Researcher: The target is the DNA polymerase III alpha subunit from Nostoc, possibly just one domain of it.

Target sequence: MNPPLNSINESLNSIKEALNSIKESLNSINESLNSIKEALNSIKEALNSIKESLNSIKESLNPIKESLNSIKESLNPIKESLNSIKESLILINNKI

Starting minibinder: SLRAEFAELQRLVDRLEKKVDRLDAKIDRLQKLAKELAKAVKTDPAKAKKAVKQLDELTDSAGKSVKAIEEIADEIEKVIDRMQAIIAAN

Predicted starting complex, target first:
């Protein structure tokens, strides 16, 4: 294999690894979004009750806040992976 | 050609970045709505119900953004596979 073409393949493999990391972070985000949907359903039920329960709503709000914080934390590595992909694109552009 | 596939790769990465930025903005809005819900629950049940509806709709929209990001990532992988096949043939 030609050394410049081998360097391109290394950069392409780095992009594939970054994409896999992004997919793992997205799976975590999906799980957090599902938890938010479940908590919102509990809040909807409490609000529709003639006698609302402030404790039940408060308990459902905490997992929403925690899930949103987890999603923000997962977005940081996605942004880092995108930056790595952009750096790999520069390297490939120099080799083609 | 390798250059044509690389141009497509660059375009898809640009799209991916824009979708991630939009998802990030939706999460910021969800965080604000959650704070509004916590406040409204204590003082104004009608506002609380409105905030729950807005949270529900924006959560669905965020889920659609995640799916779009996954699809673009899959397209990028296919472009990479084609580029590697071209390289292996040479």
């Amino acid at each position: 294999m030609n050394p410049p073409l081998n360097s391109i393949n290394e950069s392409l493999n780095s992009i594939k690894e970054a994409l896999n990391s992004i997919k793992e972070s997205l799976n975590s985000i999906n799980e957090s979004l599902n938890s938010i949907k479940e908590a919102l359903n509990s809040i909807k039920e409490a609000l529709n009750s003639i006698k609302e329960s402030l404790n039940s709503i408060k308990e459902s709000l905490n997992p929403i806040k925690e899930s949103l914080n987890s999603i923000k934390e997962s977005l940081n590595p996605i942004k880092e992976s995108l930056n790595s992909i952009k750096e790999s694109l520069i390297l490939i552009n120099n080799k083609i | 050609s390798l250059r044509a596939e690389f141009a497509e790769l660059q375009r898809l990465v640009d799209r991916l970045e824009k979708k991630v930025d939009r998802l990030d903005a939706k999460i910021d809005r969800l965080q604000k709505l959650a704070k509004e819900l916590a406040k409204a629950v204590k003082t104004d049940p009608a506002k609380a119900k409105k905030a729950v509806k807005q949270l529900d709709e924006l959560t669905d929209s965020a889920g659609k953004s995640v799916k779009a990001i996954e699809e673009i990532a899959d397209e990028i992988e296919k472009v990479i596979d084609r580029m590697q096949a071209i390289i292996a043939a040479n």

Modeller: All structures and outcomes here are computed predictions, with no experimental test behind them.

Researcher: What does p.Ala34His + p.Val52Asn do, with a mutation in each binder helix?

Modeller: It outperforms the start in silico and becomes the best design so far. Ala34 only grazes the target, whereas histidine reaches its Ile64, Lys65 and Leu68 and hydrogen-bonds to the Leu61 backbone. Asn52 trades valine's contact with target Lys44 for Ile43 and a hydrogen bond to the Leu40 backbone. The added bonds and packing may outweigh binder Asp56 losing its salt bridge to Lys44, though neither mutation can be credited alone.

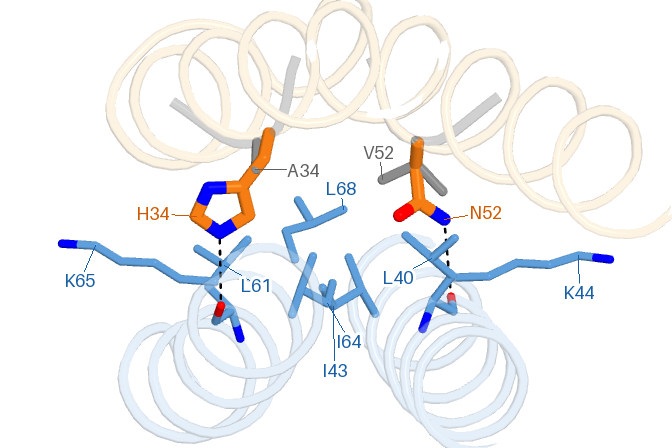
p.Ala34His + p.Val52Asn near target Leu40, Ile43, Leu61 and Ile64, with old side chains gray, new ones orange and target residues blue. Only one of the repeated predictions is pictured each time, with dashes for its possible hydrogen bonds; the description keeps to bonds found in a majority of the models.

Researcher: And p.Ala73Leu, in the second helix?

Modeller: Predicted binding is essentially unchanged, so it is not kept. Leucine rests against target Ile22 and Lys23, where alanine hardly reaches the surface, but the extra contact brings no evident benefit.

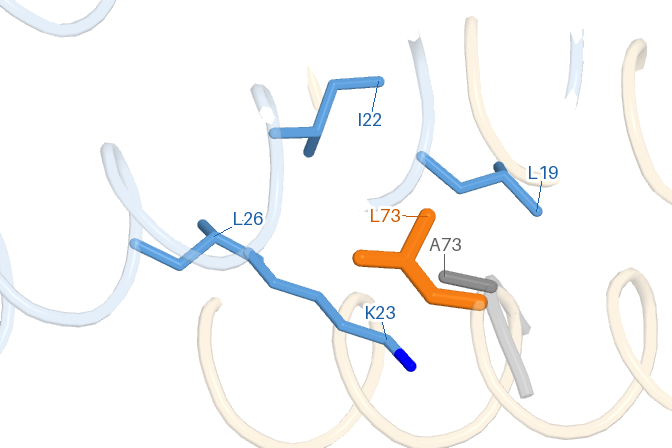
p.Ala73Leu with target Leu19, Ile22 and Lys23.

Researcher: How about p.Leu9Met, in the first helix?

Modeller: The predicted effect is neutral, and leucine stays. Methionine keeps the contact with target Leu89 and extends to Leu12 and Ile15. Either hydrophobic side chain seems adequate.

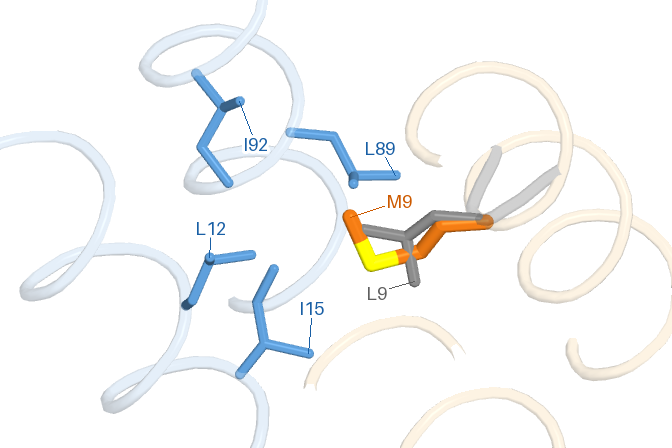
p.Leu9Met with target Leu12, Ile15 and Leu89.

Researcher: What of p.Ala7Lys + p.Lys42Ala + p.Pro45Lys?

Modeller: Predicted binding is stronger, and all three carry forward. Binder positions 7 and 42 make no lasting target contact before or after. Nor does Pro45, early in the second helix, but its replacement lies against target Leu47, hydrogen-bonds to that backbone and forms a salt bridge with target Glu52. That makes Lys45 the likeliest contributor, although it is not tested alone.

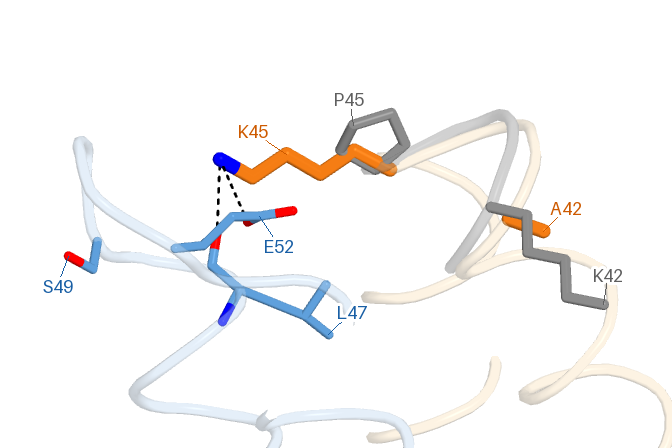
p.Lys42Ala + p.Pro45Lys with target Leu47, Ser49 and Glu52.

Researcher: Next is p.Val20Trp + p.Ile80Gln + p.Gln84Leu.

Modeller: This variant underperforms the best design so far in silico. Tryptophan adds target Leu75 and Lys79 to valine's contacts, while binder Asp24 loses its salt bridge to Lys79. Gln80 bonds to the target's Leu12 backbone but gives up isoleucine's packing against Leu12 and Lys16, and Leu84 cannot keep glutamine's hydrogen bond to target Asn13. Any of these losses could be responsible.

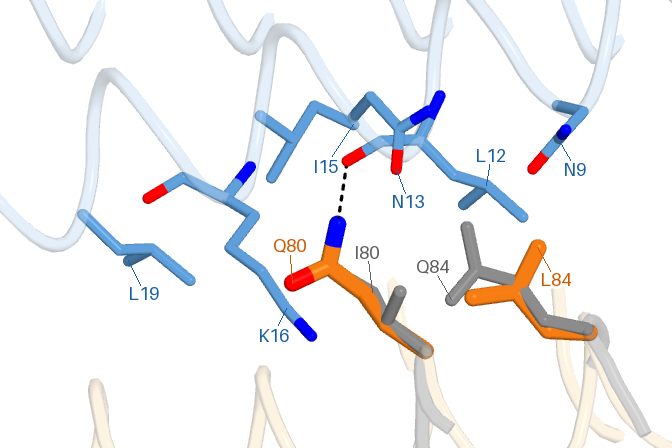
p.Ile80Gln + p.Gln84Leu with target Leu12, Asn13, Ile15 and Lys16.

Researcher: What happens with p.Phe6Asp + p.Leu55Glu?

Modeller: The predicted effect is strongly negative, with no reliable binding arrangement. Phe6 normally nestles among target Leu89, Ile92, Asn93 and Ile96, and Leu55 covers target Leu40. Placing negative charges on these largely hydrophobic patches is probably costly, though their shares cannot be separated.

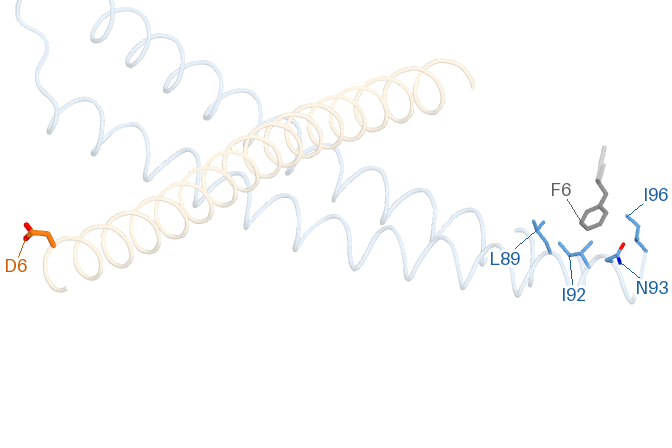
p.Phe6Asp, overlaid on the earlier design's pose, with target Leu89, Ile92, Asn93 and Ile96.

Researcher: And p.Ala62Glu, midway along the second helix?

Modeller: Predicted binding is much weaker. Both side chains touch target Leu33, so the contacts alone do not explain it. Plausibly, a larger, charged group fits badly against that leucine.

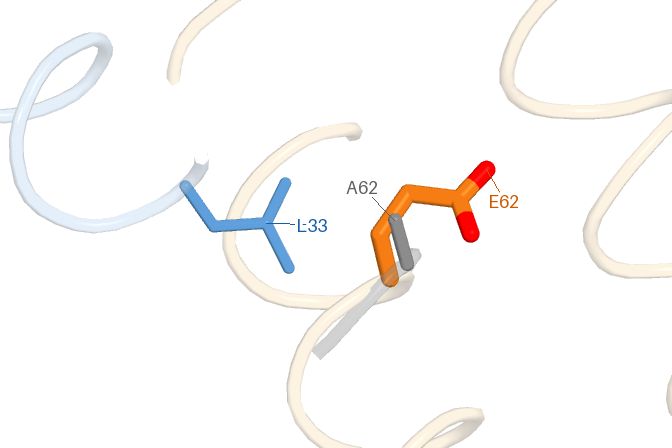
p.Ala62Glu beside target Leu33.

Researcher: How does p.Leu16Tyr + p.Ala62Val + p.Ile80Glu fare?

Modeller: It underperforms badly in silico, and the binder shifts on the target. Tyr16 and Val62 still meet target Leu82 and Leu33, respectively. Glu80 abandons isoleucine's patch of target Leu12, Ile15 and Lys16 for a salt bridge with Lys23. Lost hydrophobic packing may be to blame, but so may the added bulk at 16 or 62.

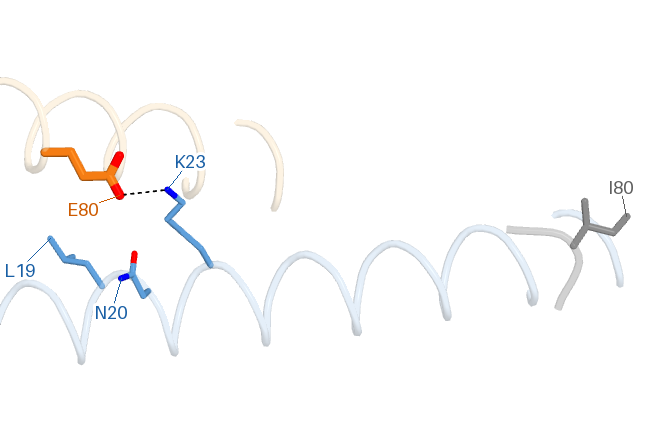
p.Ile80Glu with target Leu19, Asn20 and Lys23, the old binder overlaid on the new pose.

Researcher: What about p.Phe6Ile alone?

Modeller: Predicted binding is far weaker, and no dependable pose emerges. Isoleucine is hydrophobic, so that property is apparently insufficient. The patch from target Leu89 to Ile96 seems to need the ring's size and flat shape, which aspartate also lacks.

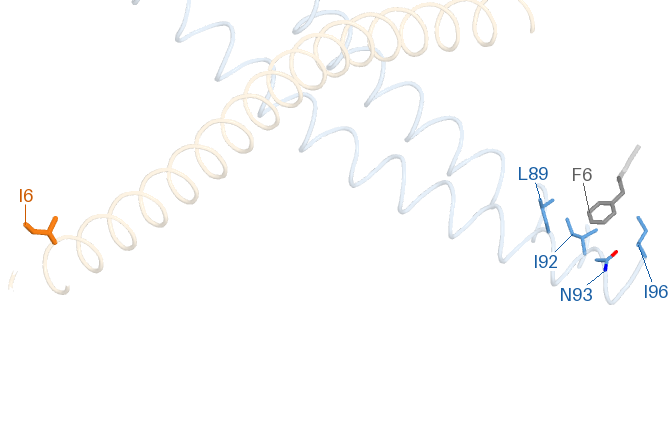
p.Phe6Ile, overlaid on the earlier design's pose, with target Leu89, Ile92, Asn93 and Ile96.

Researcher: And p.Val41Ala, late in the first helix?

Modeller: The predicted effect is positive, making this the best design so far. Valine sits against target Ile57, while alanine merely brushes Leu54 and Ile57. Elsewhere, binder Leu37 gains contact with target Ile43, and binder Arg3 packs against and hydrogen-bonds to target Ile96. The smaller side chain may let the helices settle more comfortably.

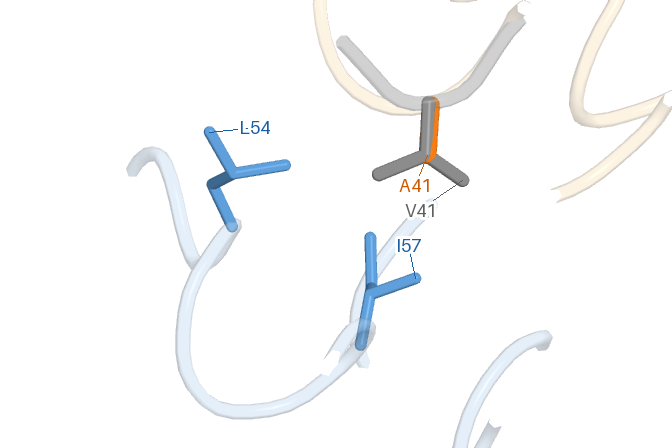
p.Val41Ala with target Leu54 and Ile57.

Researcher: What does p.Ile27Trp + p.Ile80Pro + p.Gln84Asp give?

Modeller: Weaker predicted binding. Tryptophan extends isoleucine's contacts to target Leu68 and Leu75, but binder Asp28 loses its salt bridge to Lys72. Pro80 loses target Ile15 and may distort the helix. Asp84 pairs with target Lys16 while dropping glutamine's contacts with Leu12 and Asn13. No single cause can be isolated.

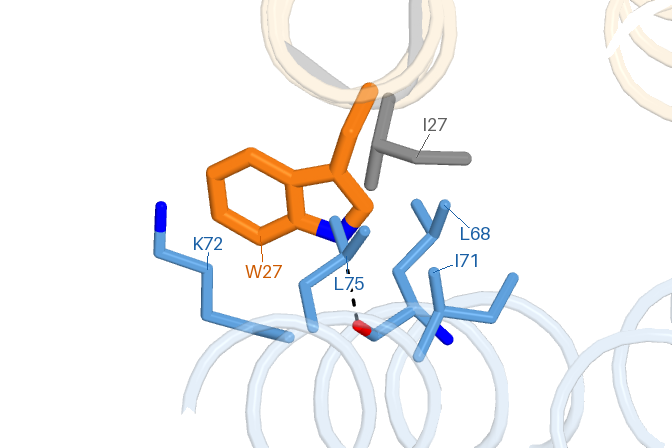
p.Ile27Trp with target Leu68, Ile71, Lys72 and Leu75.

Researcher: How about p.Gly63Thr, in the second helix?

Modeller: It performs about equally in silico and is not kept. Like glycine, threonine only skims target Leu33, which may explain why this position tolerates a larger residue.

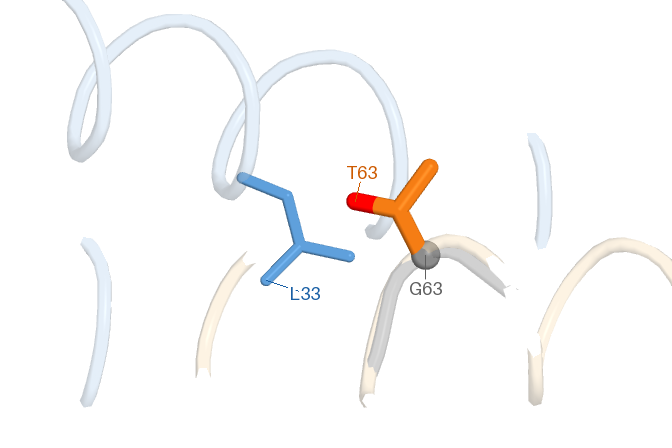
p.Gly63Thr beside target Leu33.

Researcher: And p.Ala25Lys + p.Asp56Gln?

Modeller: The predicted effect is negative. Binder position 25 has no persistent target contact either way. Gln56 touches target Leu40 but forfeits aspartate's salt bridge to Lys37, and binder Thr59 loses contact with target Leu33. Removing the charge at 56 is a plausible cause, though it is not isolated.

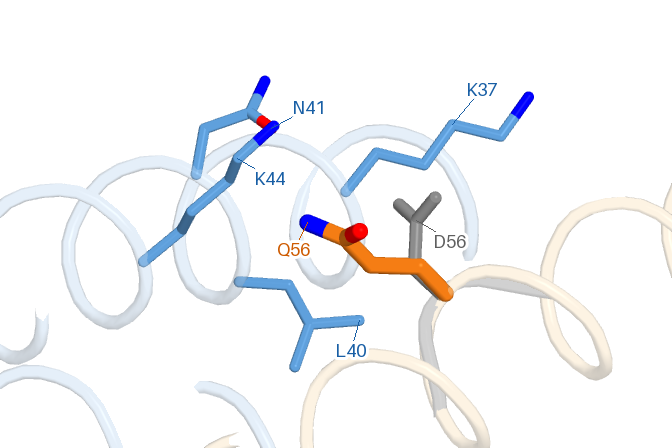
p.Asp56Gln with target Lys37, Leu40 and Lys44.

Researcher: What about p.Glu70Gln, further along the second helix?

Modeller: Predicted binding holds steady, so glutamate stays. A hydrogen bond to target Asn30 gives way to packing against Leu26. This glutamate has no salt bridge to lose, which may make its charge dispensable.

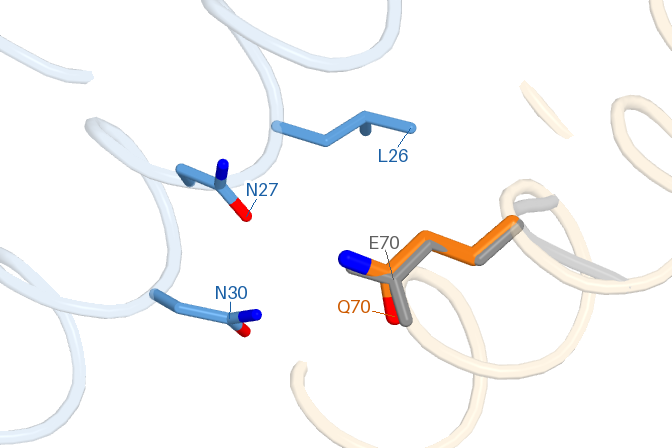
p.Glu70Gln with target Leu26, Asn27 and Asn30.

Researcher: How does p.Asp24Met + p.Asp56Glu + p.Ile87Glu compare?

Modeller: It comes out about level in silico and is not adopted. Met24 keeps the packing against target Leu75 and Lys79 but loses the salt bridges to Lys72 and Lys79, while binder Asp21 takes up the latter. Glu56 switches its salt bridge from target Lys37 to Lys44. Glu87 largely loses isoleucine's contacts around target Leu5 and Ile8. The new pairings may offset the losses.

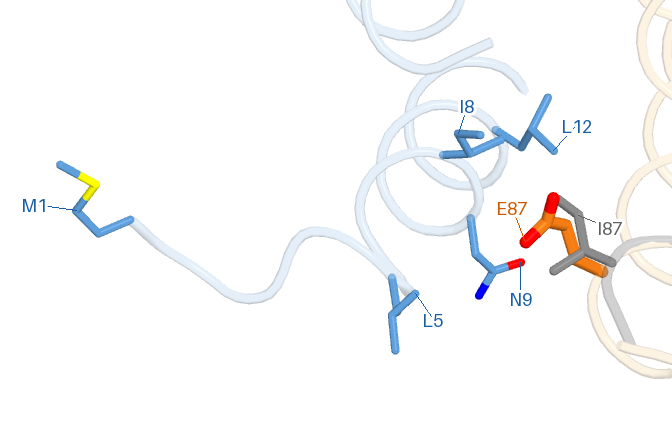
p.Ile87Glu with target Met1, Leu5, Ile8 and Asn9.

Researcher: And p.Asp24Glu?

Modeller: The predicted effect is neutral, and aspartate remains. Glutamate still lies against target Leu75 and keeps the salt bridge to Lys79, but not to Lys72. As with methionine, that loss seems tolerable.

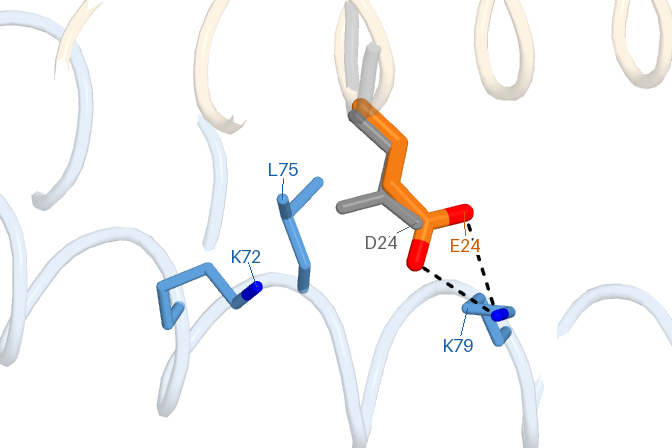
p.Asp24Glu with target Lys72, Leu75 and Lys79.

Researcher: Which design is best overall?

Modeller: The one carrying p.Ala7Lys + p.Ala34His + p.Val41Ala + p.Lys42Ala + p.Pro45Lys + p.Val52Asn. It far outperforms the start in silico, with a confidently predicted interface.

Final sequence: SLRAEFKELQRLVDRLEKKVDRLDAKIDRLQKLHKELAKAAATDKAKAKKANKQLDELTDSAGKSVKAIEEIADEIEKVIDRMQAIIAAN

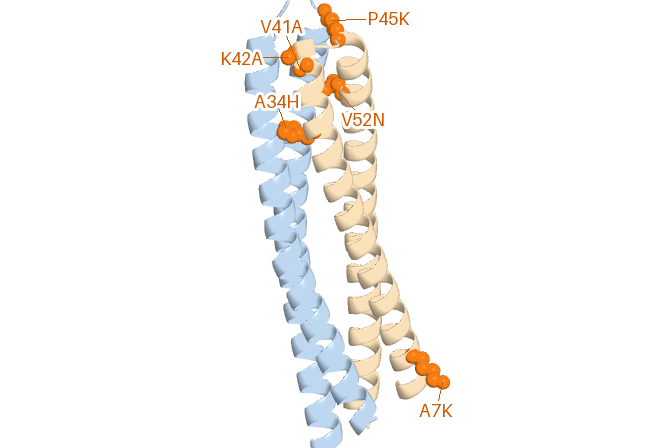
The whole final complex, target pale blue and binder pale orange, with side chains that differ from the start as orange spheres.

Researcher: What does this target want from a binder?

Modeller: The predictions favor two helices laying hydrophobic side chains along the target's leucines and isoleucines. The clearest preferences are an aromatic ring at binder position 6 and a small, uncharged residue at 62. Leu55 and Ile80 also look worth keeping, though they change only alongside other mutations. Acidic residues suit the flanking target lysines, notably at binder position 56, while the charges at 24 and 70 appear negotiable.

Near the binder's turn, the predictions favor a small residue at 41, with His34, Lys45 and Asn52 hydrogen-bonding to the target backbone. They argue against shrinking Phe6, putting charge on the hydrophobic patches at 6, 55, 62 or 80, and adding bulk merely to gain contacts.